# Mutating a nanobody against a methyltransferase DNA-binding domain

Target sequence: MIPRNPTEAQRNFFQEVHEVVRLVPAGRVTTYGAIAHYLGARHGARMVGWAMMAAHTADGYVPAHRVINRNGQLTGRLHFATPTAMQEALEAEGVRVIEDEVQEFKRLFWDPTAELE

Starting nanobody (VHH) sequence: EVQLVESGGGVVQPGRSLRLSCAASGFTLSDSLMHWVRQAPGKGLEWIGNIDSDGSTLYNPSLKSLVTISRDDSTNTLYLQMNSLRAEDTAIYYCAKDDYPYYSSDFQGPFPYWGKGTLVTVSS

Folding the sequences together gives this model.
């Protein structure tokens, strides 16, 4: 396959990522890898990251601040309007962040595979 | 050493087209996954799309019909063609080299190598 433009399958994946992220509760966090695994793209965490880099132009609100890497780090923070906006959004929901890392990550982790049956 | 230099930005009227260039040195474009991203004033980074070593492309769905990524391997130059420009396309445009594994189990943040960007201003 040699696509020069996104296929409908690729467009649907971004939409599916955004729909899963909309389901993450306030005060919880999930990871790029957990979303990818849930959607059947086991090695697609990079593509989930690209979909999150497109989240602010998605149809409808996407709580992108709730998606972090597997080590609890705010690796997506530069997709937000200011360098601290992602941390501020998490802190407004009661999630502590120190040096770009979510504290108590294990307790706050929301795995869509476990949570969405 | 990896260097990326964007050019071709400037002031353009809405509805016009513009082609941006990214001159790469220190590596071969056709061996790499390359991205275009942009940052509008007061906004975060927005991913535009990429081109993989085999020439396949993937685009941000919101921009799909407005942009085309291509490259010229003989000049080691990456291009971004933008059509039907709108005021909201005003941004600094960057090319970036990705050397993270495509099927990584994690997203490690922004790409490791960036150009300094080229400013596009769409003025009505």
């Amino acid at each position: 396959m040699i696509p020069r433009n996104p296929t409908e399958a690729q467009r649907n994946f971004f939409q599916e990522v955004h729909e899963v992220v909309r389901l993450v509760p306030a005060g919880r966090v999930t990871t790029y890898g957990a979303i990818a695994h849930y959607l059947g793209a086991r090695h697609g965490a990079r593509m989930v990251g690209w979909a999150m880099m497109a989240a602010h132009t998605a149809d409808g609100y996407v709580p992108a601040h709730r998606v972090i890497n597997r080590n609890g780090q705010l690796t997506g923070r530069l997709h937000f309007a200011t360098p601290t906006a992602m941390q501020e959004a998490l802190e407004a929901e009661g999630v502590r962040v120190i040096e770009d890392e979510v504290q108590e990550f294990k307790r706050l982790f929301w795995d869509p595979t476990a949570e969405l049956e | 050493e990896v260097q990326l230099v964007e050019s071709g930005g400037g002031v353009v009227q809405p509805g016009r087209s513009l082609r941006l260039s990214c001159a790469a040195s220190g590596f071969t474009l056709s061996d790499s996954l390359m991205h275009w991203v942009r940052q509008a004033p007061g906004k975060g980074l927005e991913w535009i799309g990429n081109i993989d070593s085999d020439g396949s492309t993937l685009y941000n769905p919101s921009l799909k019909s407005l942009v085309t990524i291509s490259r010229d391997d003989s000049t080691n130059t990456l291009y971004l063609q933008m059509n039907s420009l709108r005021a909201e396309d005003t941004a600094i445009y960057y090319c970036a080299k990705d050397d993270y594994p495509y099927y990584s189990s994690d997203f490690q943040g922004p790409f490791p190598y960036w150009g300094k960007g080229t400013l596009v201003t769409v003025s009505s």

The target is a Bacteroidota protein containing the DNA-binding domain of a methylated-DNA-[protein]-cysteine S-methyltransferase. All structures and binding changes here are computed predictions, not laboratory measurements. Residues are numbered sequentially along each chain, without an antibody numbering scheme.

The site centres on a target helix bearing Arg46, Gly49, Trp50 and Met53. In the starting model, binder residues from all three CDR loops and the framework gather around target Trp50. CDR3 also reaches the target's Tyr32, Asn69, Arg70, Thr75 and Leu78, while the framework meets its Phe14, Met53, Thr57 and Leu78.

Each design adds one mutation to the template, meaning the best design so far.

## Around the central helix

What happens when Phe107Leu replaces an aromatic ring in CDR3 with a branched side chain?

Result: The design is predicted to bind far worse. Binder Phe107 rests against target Tyr32, Gly49 and Thr75, with a backbone hydrogen bond to Thr75. With leucine, the nanobody cannot be placed reliably, which suggests that hydrophobicity alone cannot replace a broad, flat ring.

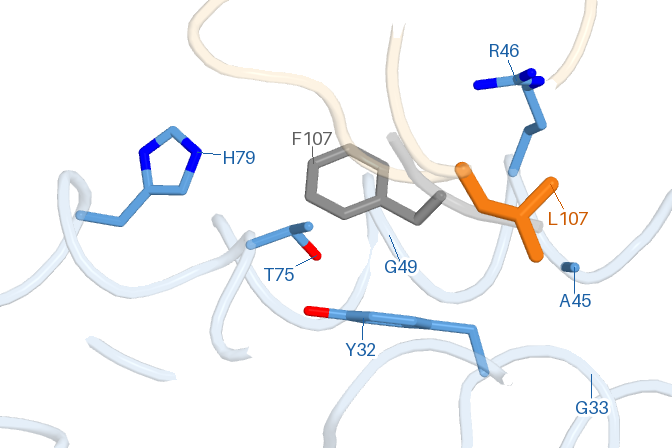
Phe107Leu, with the old side chain in gray, the new one in orange and target residues, including Tyr32, Gly49 and Thr75, in blue. In every panel, a dashed line is a polar contact in that particular model; the text follows the consensus of the predictions, so the two can differ.

How does the complex respond to Tyr102Asp, also in CDR3?

Result: The modelled interaction gets much weaker. Binder Tyr102 lies against target Trp50, whereas the aspartate design has no dependable binding arrangement. A short, charged side chain is probably a poor partner for the largely nonpolar tryptophan ring.

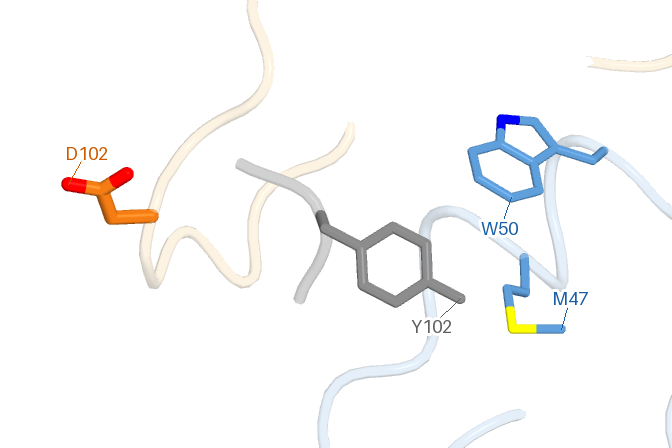
Tyr102Asp, overlaid on the template's pose, with target Met47 and Trp50.

What is the effect of His35Met in CDR1?

Result: This mutation is predicted to destabilize the complex. Binder His35 also contacts target Trp50, and with methionine the nanobody's position becomes uncertain. A flexible chain may lack the compact shape or polarity that suits histidine to this spot.

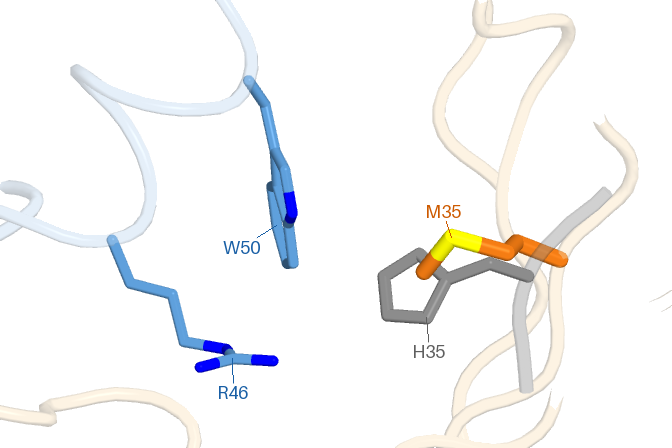
His35Met beside target Arg46 and Trp50.

## CDR2 and the neighbouring loops

What follows when Ser56Asp adds a negative charge to CDR2?

Result: Predicted binding stays about the same. Binder Ser56 has no lasting target contact, and aspartate only grazes target Asn5. The charge probably remains mostly in water, and the starting design remains the template.

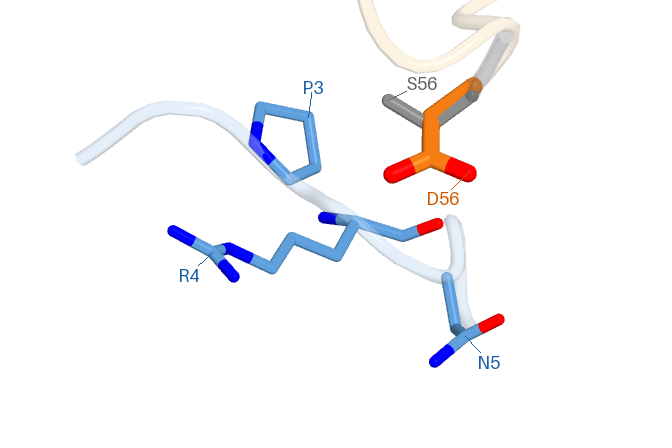
Ser56Asp with target Pro3, Arg4 and Asn5.

One position along the binder, what does Thr57Gln do?

Result: The modelled interaction is essentially unchanged. Binder Thr57 brushes target Asn5, while the longer glutamine brushes target Thr7 and Gln10. Trading one marginal polar contact for others seems to offer little, and the mutation is not kept.

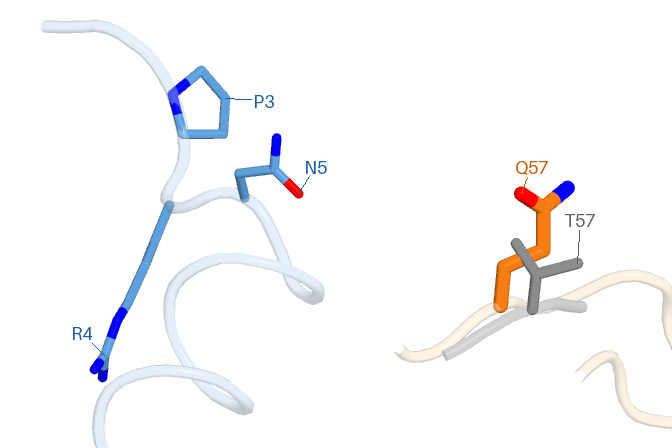
Binder mutation Thr57Gln with target Pro3, Arg4 and Asn5.

Back in CDR1, how does His35Tyr fare?

Result: It is predicted to bind far worse. The template holds binder His35 against target Trp50, but the tyrosine design yields no trustworthy placement. The larger ring may crowd this space. Together with the methionine result, this points to a need for histidine's particular size or polarity.

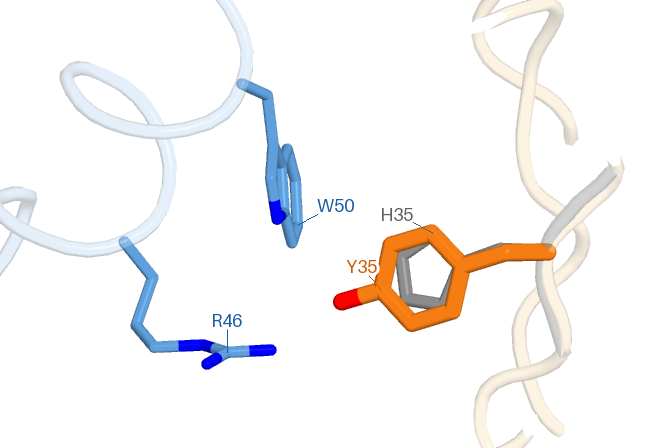
His35Tyr, overlaid on the template's pose, with target Arg46 and Trp50.

What comes of placing an acid in CDR3 through Ser104Asp?

Result: The predicted stability of the complex hardly changes. Binder Ser104 only skims target Arg46, whereas aspartate forms a salt bridge with target Arg70. Binder Leu45 also gains a backbone hydrogen bond to target His79, but the framework loses hydrogen bonds to target Met53 and Thr57. These gains and losses may cancel, so a new salt bridge need not mean progress. The template keeps serine.

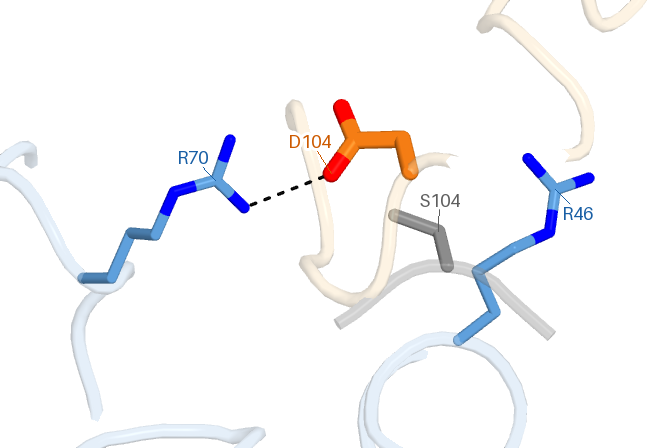
Ser104Asp with target Arg46 and Arg70.

How does Ser56Tyr, which puts an aromatic ring in CDR2, affect the design?

Result: It is predicted to destabilize the complex greatly. Binder Ser56 makes no consistent target contact, yet tyrosine leaves the binding arrangement unresolved. The contacts do not explain this. Since aspartate is tolerated, the ring's bulk may disturb the loop or its approach to the target.

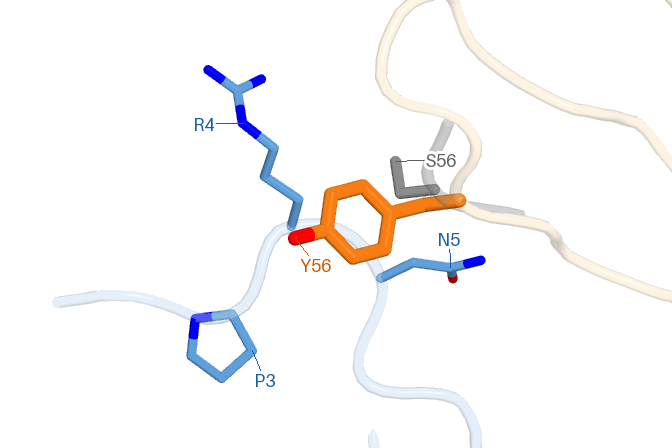
Ser56Tyr alongside target Pro3, Arg4 and Asn5.

What happens when Tyr59Ile removes an aromatic ring from CDR2?

Result: The design is predicted to bind about as well as the template. Neither tyrosine nor isoleucine stays in contact with the target, so there is apparently little to gain or lose. The template is still the starting sequence.

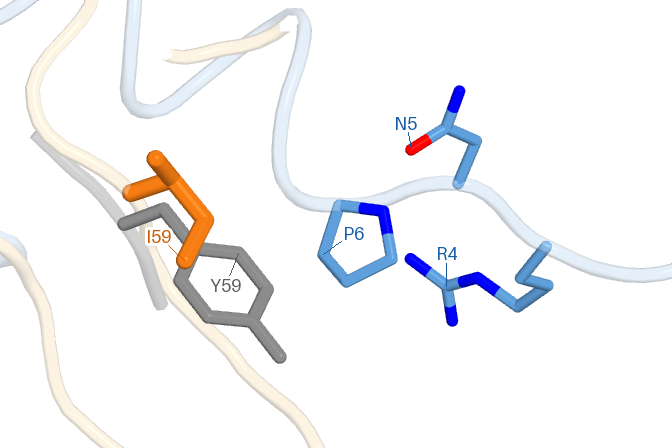
Tyr59Ile with target Arg4, Asn5 and Pro6.

## CDR3 and the surface from Arg46 to His79

What does Gln108Asp, a change from an amide to a shorter acid, do in CDR3?

Result: The modelled interaction gets stronger, and this design becomes the template. Binder Gln108 grazes target Thr75, and aspartate lightly touches both Asn69 and Thr75. Meanwhile binder Tyr100 loses its packing against target Arg46. These contacts do not account for the gain, although a negative charge may suit a site that includes Arg46 and Arg70.

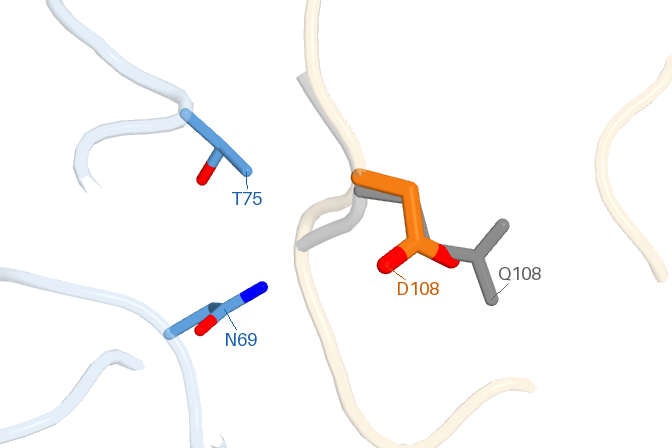
Gln108Asp with target Asn69 and Thr75.

How does the nearby mutation Asp106Val compare with this template?

Result: The design is predicted to bind far worse. Binder Asp106 sits against target Asn69 and Arg70, forming a salt bridge with the arginine and a hydrogen bond to its backbone. Valine retains only the packing against Arg70. Binder Tyr100 and Phe107 gain contact with target Arg46, while binder Phe111 loses target Trp50. The likeliest cause of the drop is that a nonpolar side chain can supply neither polar bond.

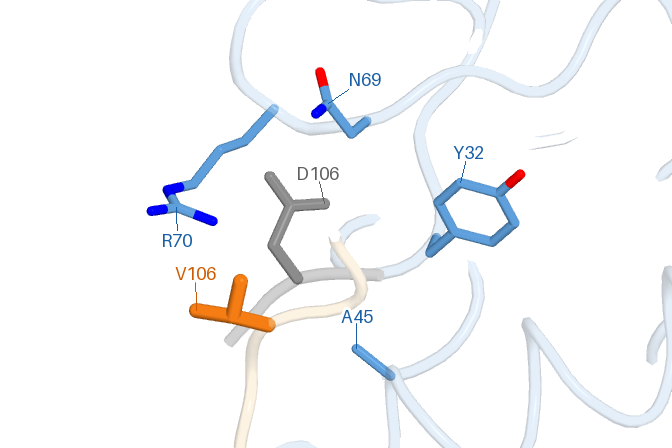
Asp106Val with target Tyr32, Ala45, Asn69 and Arg70.

What follows from Pro110Leu, further along CDR3?

Result: The mutation is predicted to stabilize the complex, and it joins Asp108 in the template. Proline and leucine both lie against target Leu78, and binder Phe111 loses its contact with target Met53, so the contacts give no clear explanation. Removing proline's backbone constraint may let the loop settle more comfortably.

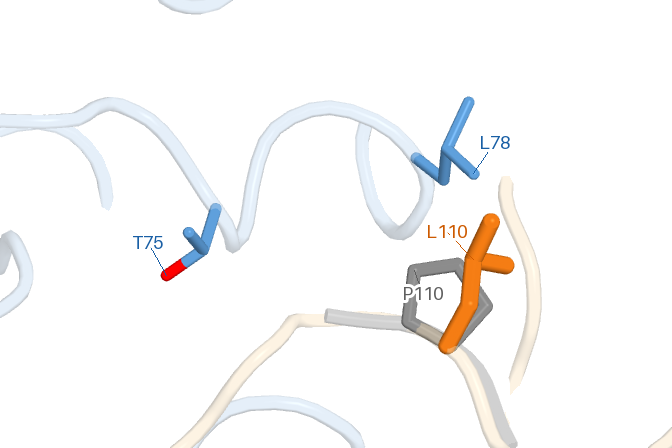
Pro110Leu with target Thr75 and Leu78.

What happens when Asp108Thr makes binder position 108 neutral again?

Result: The modelled interaction gets weaker, so aspartate stays. Both residues merely brush target Thr75. Elsewhere, binder Leu45 shifts its packing from target Leu78 to His79, and binder Leu45 and Gly109 gain backbone hydrogen bonds to that histidine. Aspartate outperforms both glutamine and threonine, which suggests that its charge matters more than direct contact.

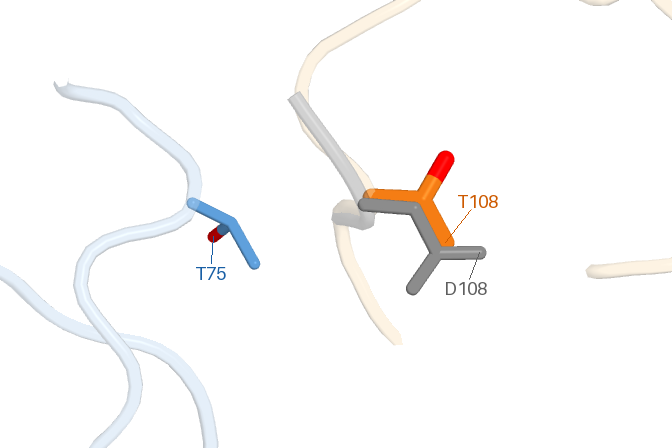
Asp108Thr beside target Thr75.

How does the template respond to Phe107Val?

Result: Predicted binding is much worse. In this template, binder Phe107 nestles against target Tyr32, Gly49 and Met53 and makes its backbone hydrogen bond to Thr75. Valine meets target Ala45 and Arg46 instead, and binder Asp106 loses its hydrogen bond to the backbone of target Arg70, among other shifts. Like leucine, valine appears unable to fill the space the ring occupies.

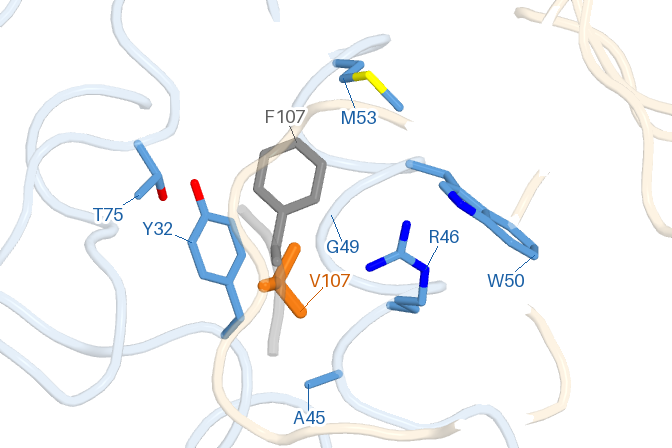
Phe107Val with target residues including Tyr32, Ala45, Arg46, Gly49 and Met53.

What is the effect of Asp98Ser, near the start of CDR3?

Result: This design is predicted to bind worse. Binder Asp98 forms a salt bridge with target Arg46, while serine has no persistent target contact. Binder Tyr102 picks up target Arg46 and binder Ser105 bonds to target Arg70, but framework hydrogen bonds to target Thr57 disappear. The new contacts apparently cannot make up for these losses and the missing charge pair.

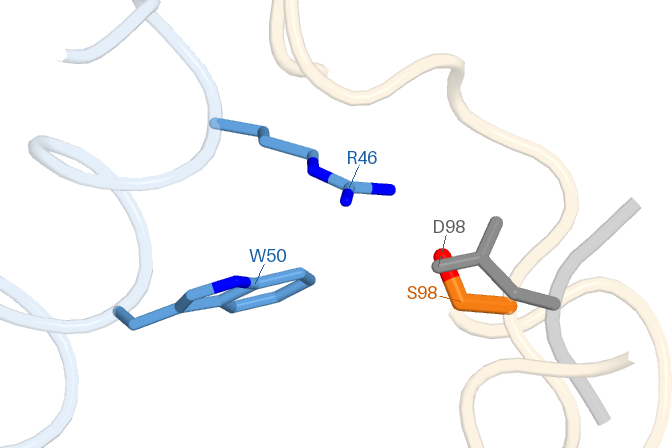
Asp98Ser with target Arg46 and Trp50.

What does Phe107Tyr, which adds a hydroxyl group to the ring, do to the complex?

Result: The design is predicted to bind better and becomes the template. Binder Tyr107 preserves the contacts with target Tyr32 and Gly49 and the backbone hydrogen bond to Thr75. It lies against target His79 in place of Met53 and hydrogen-bonds to that histidine. The framework adjusts too, with binder Leu45 moving its packing from target Leu78 to Met53. Tyrosine plausibly keeps the ring's fit while its hydroxyl reaches a polar partner.

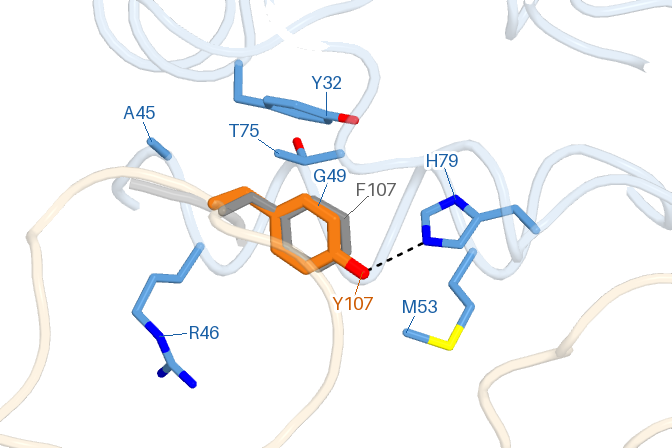
Phe107Tyr with target residues including Tyr32, Gly49, Thr75 and His79.

How does Leu110Tyr, in the same loop, fare?

Result: The modelled interaction is about as strong as before, and leucine stays. Binder Leu110 rests on target Leu78, whereas tyrosine only skims target Arg46. Binder Leu45 regains packing against Leu78 and binder Leu58 meets target Phe14, which may compensate. Two such different residues performing alike fits the idea that the earlier gain comes from removing proline.

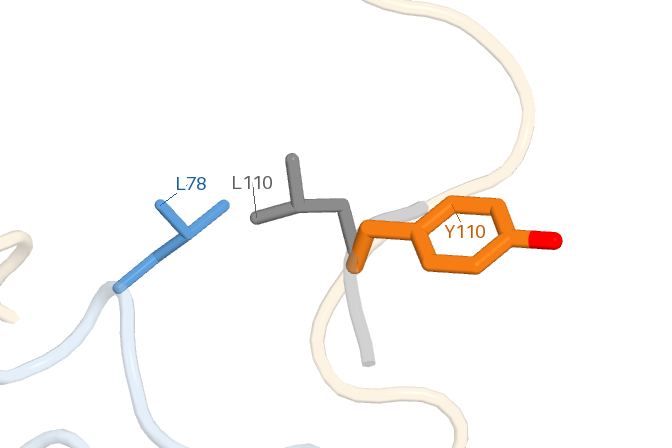
Leu110Tyr beside target Leu78.

## The whole interface

The best design carries Phe107Tyr, Gln108Asp and Pro110Leu, all in CDR3, and is predicted to bind far better than the starting nanobody.

Its sequence: EVQLVESGGGVVQPGRSLRLSCAASGFTLSDSLMHWVRQAPGKGLEWIGNIDSDGSTLYNPSLKSLVTISRDDSTNTLYLQMNSLRAEDTAIYYCAKDDYPYYSSDYDGLFPYWGKGTLVTVSS

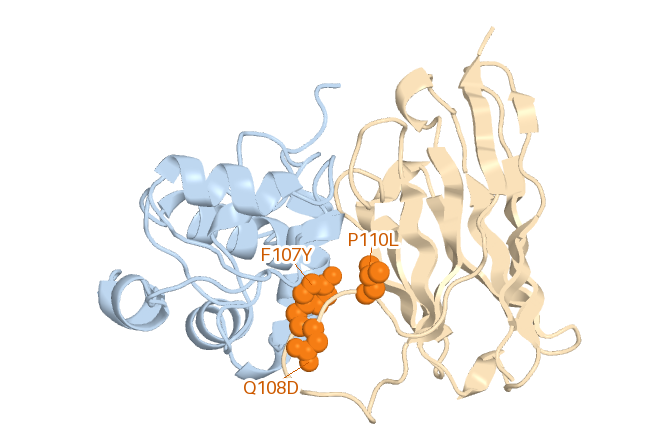
The final complex, with the target in pale blue, the binder in pale orange and the side chains changed by Phe107Tyr, Gln108Asp and Pro110Leu as orange spheres.

The predictions favor a binder that surrounds target Trp50 and Met53 with rings and nonpolar side chains. In the final model, binder Leu33, His35, Trp47, Leu58 and Phe111 meet Trp50, while Val37, Leu45, Trp47 and Phe111 cover Met53. Of these, only His35 is probed by mutation, and it is preferred to methionine or tyrosine. Binder Tyr102 is strongly preferred to aspartate, though its Trp50 contact is not evident in the final model.

In CDR3, the predictions favor an aromatic ring at position 107 against target Tyr32 and Gly49, especially tyrosine, which also bonds to target His79. They favor aspartate at binder positions 98 and 106, facing target Arg46 and Arg70 respectively, and at 108, where direct contact is faint. At 110, leucine does better than proline, and tyrosine does about as well as leucine.

Extra negative charge at binder position 56 or 104 brings no predicted benefit, nor do the mutations tried at 57 and 59. The changes to avoid, according to the models, are aliphatic residues at 107, loss of the acids at 98, 106 or 108, replacement of His35, an acid at 102 and a bulky ring at 56.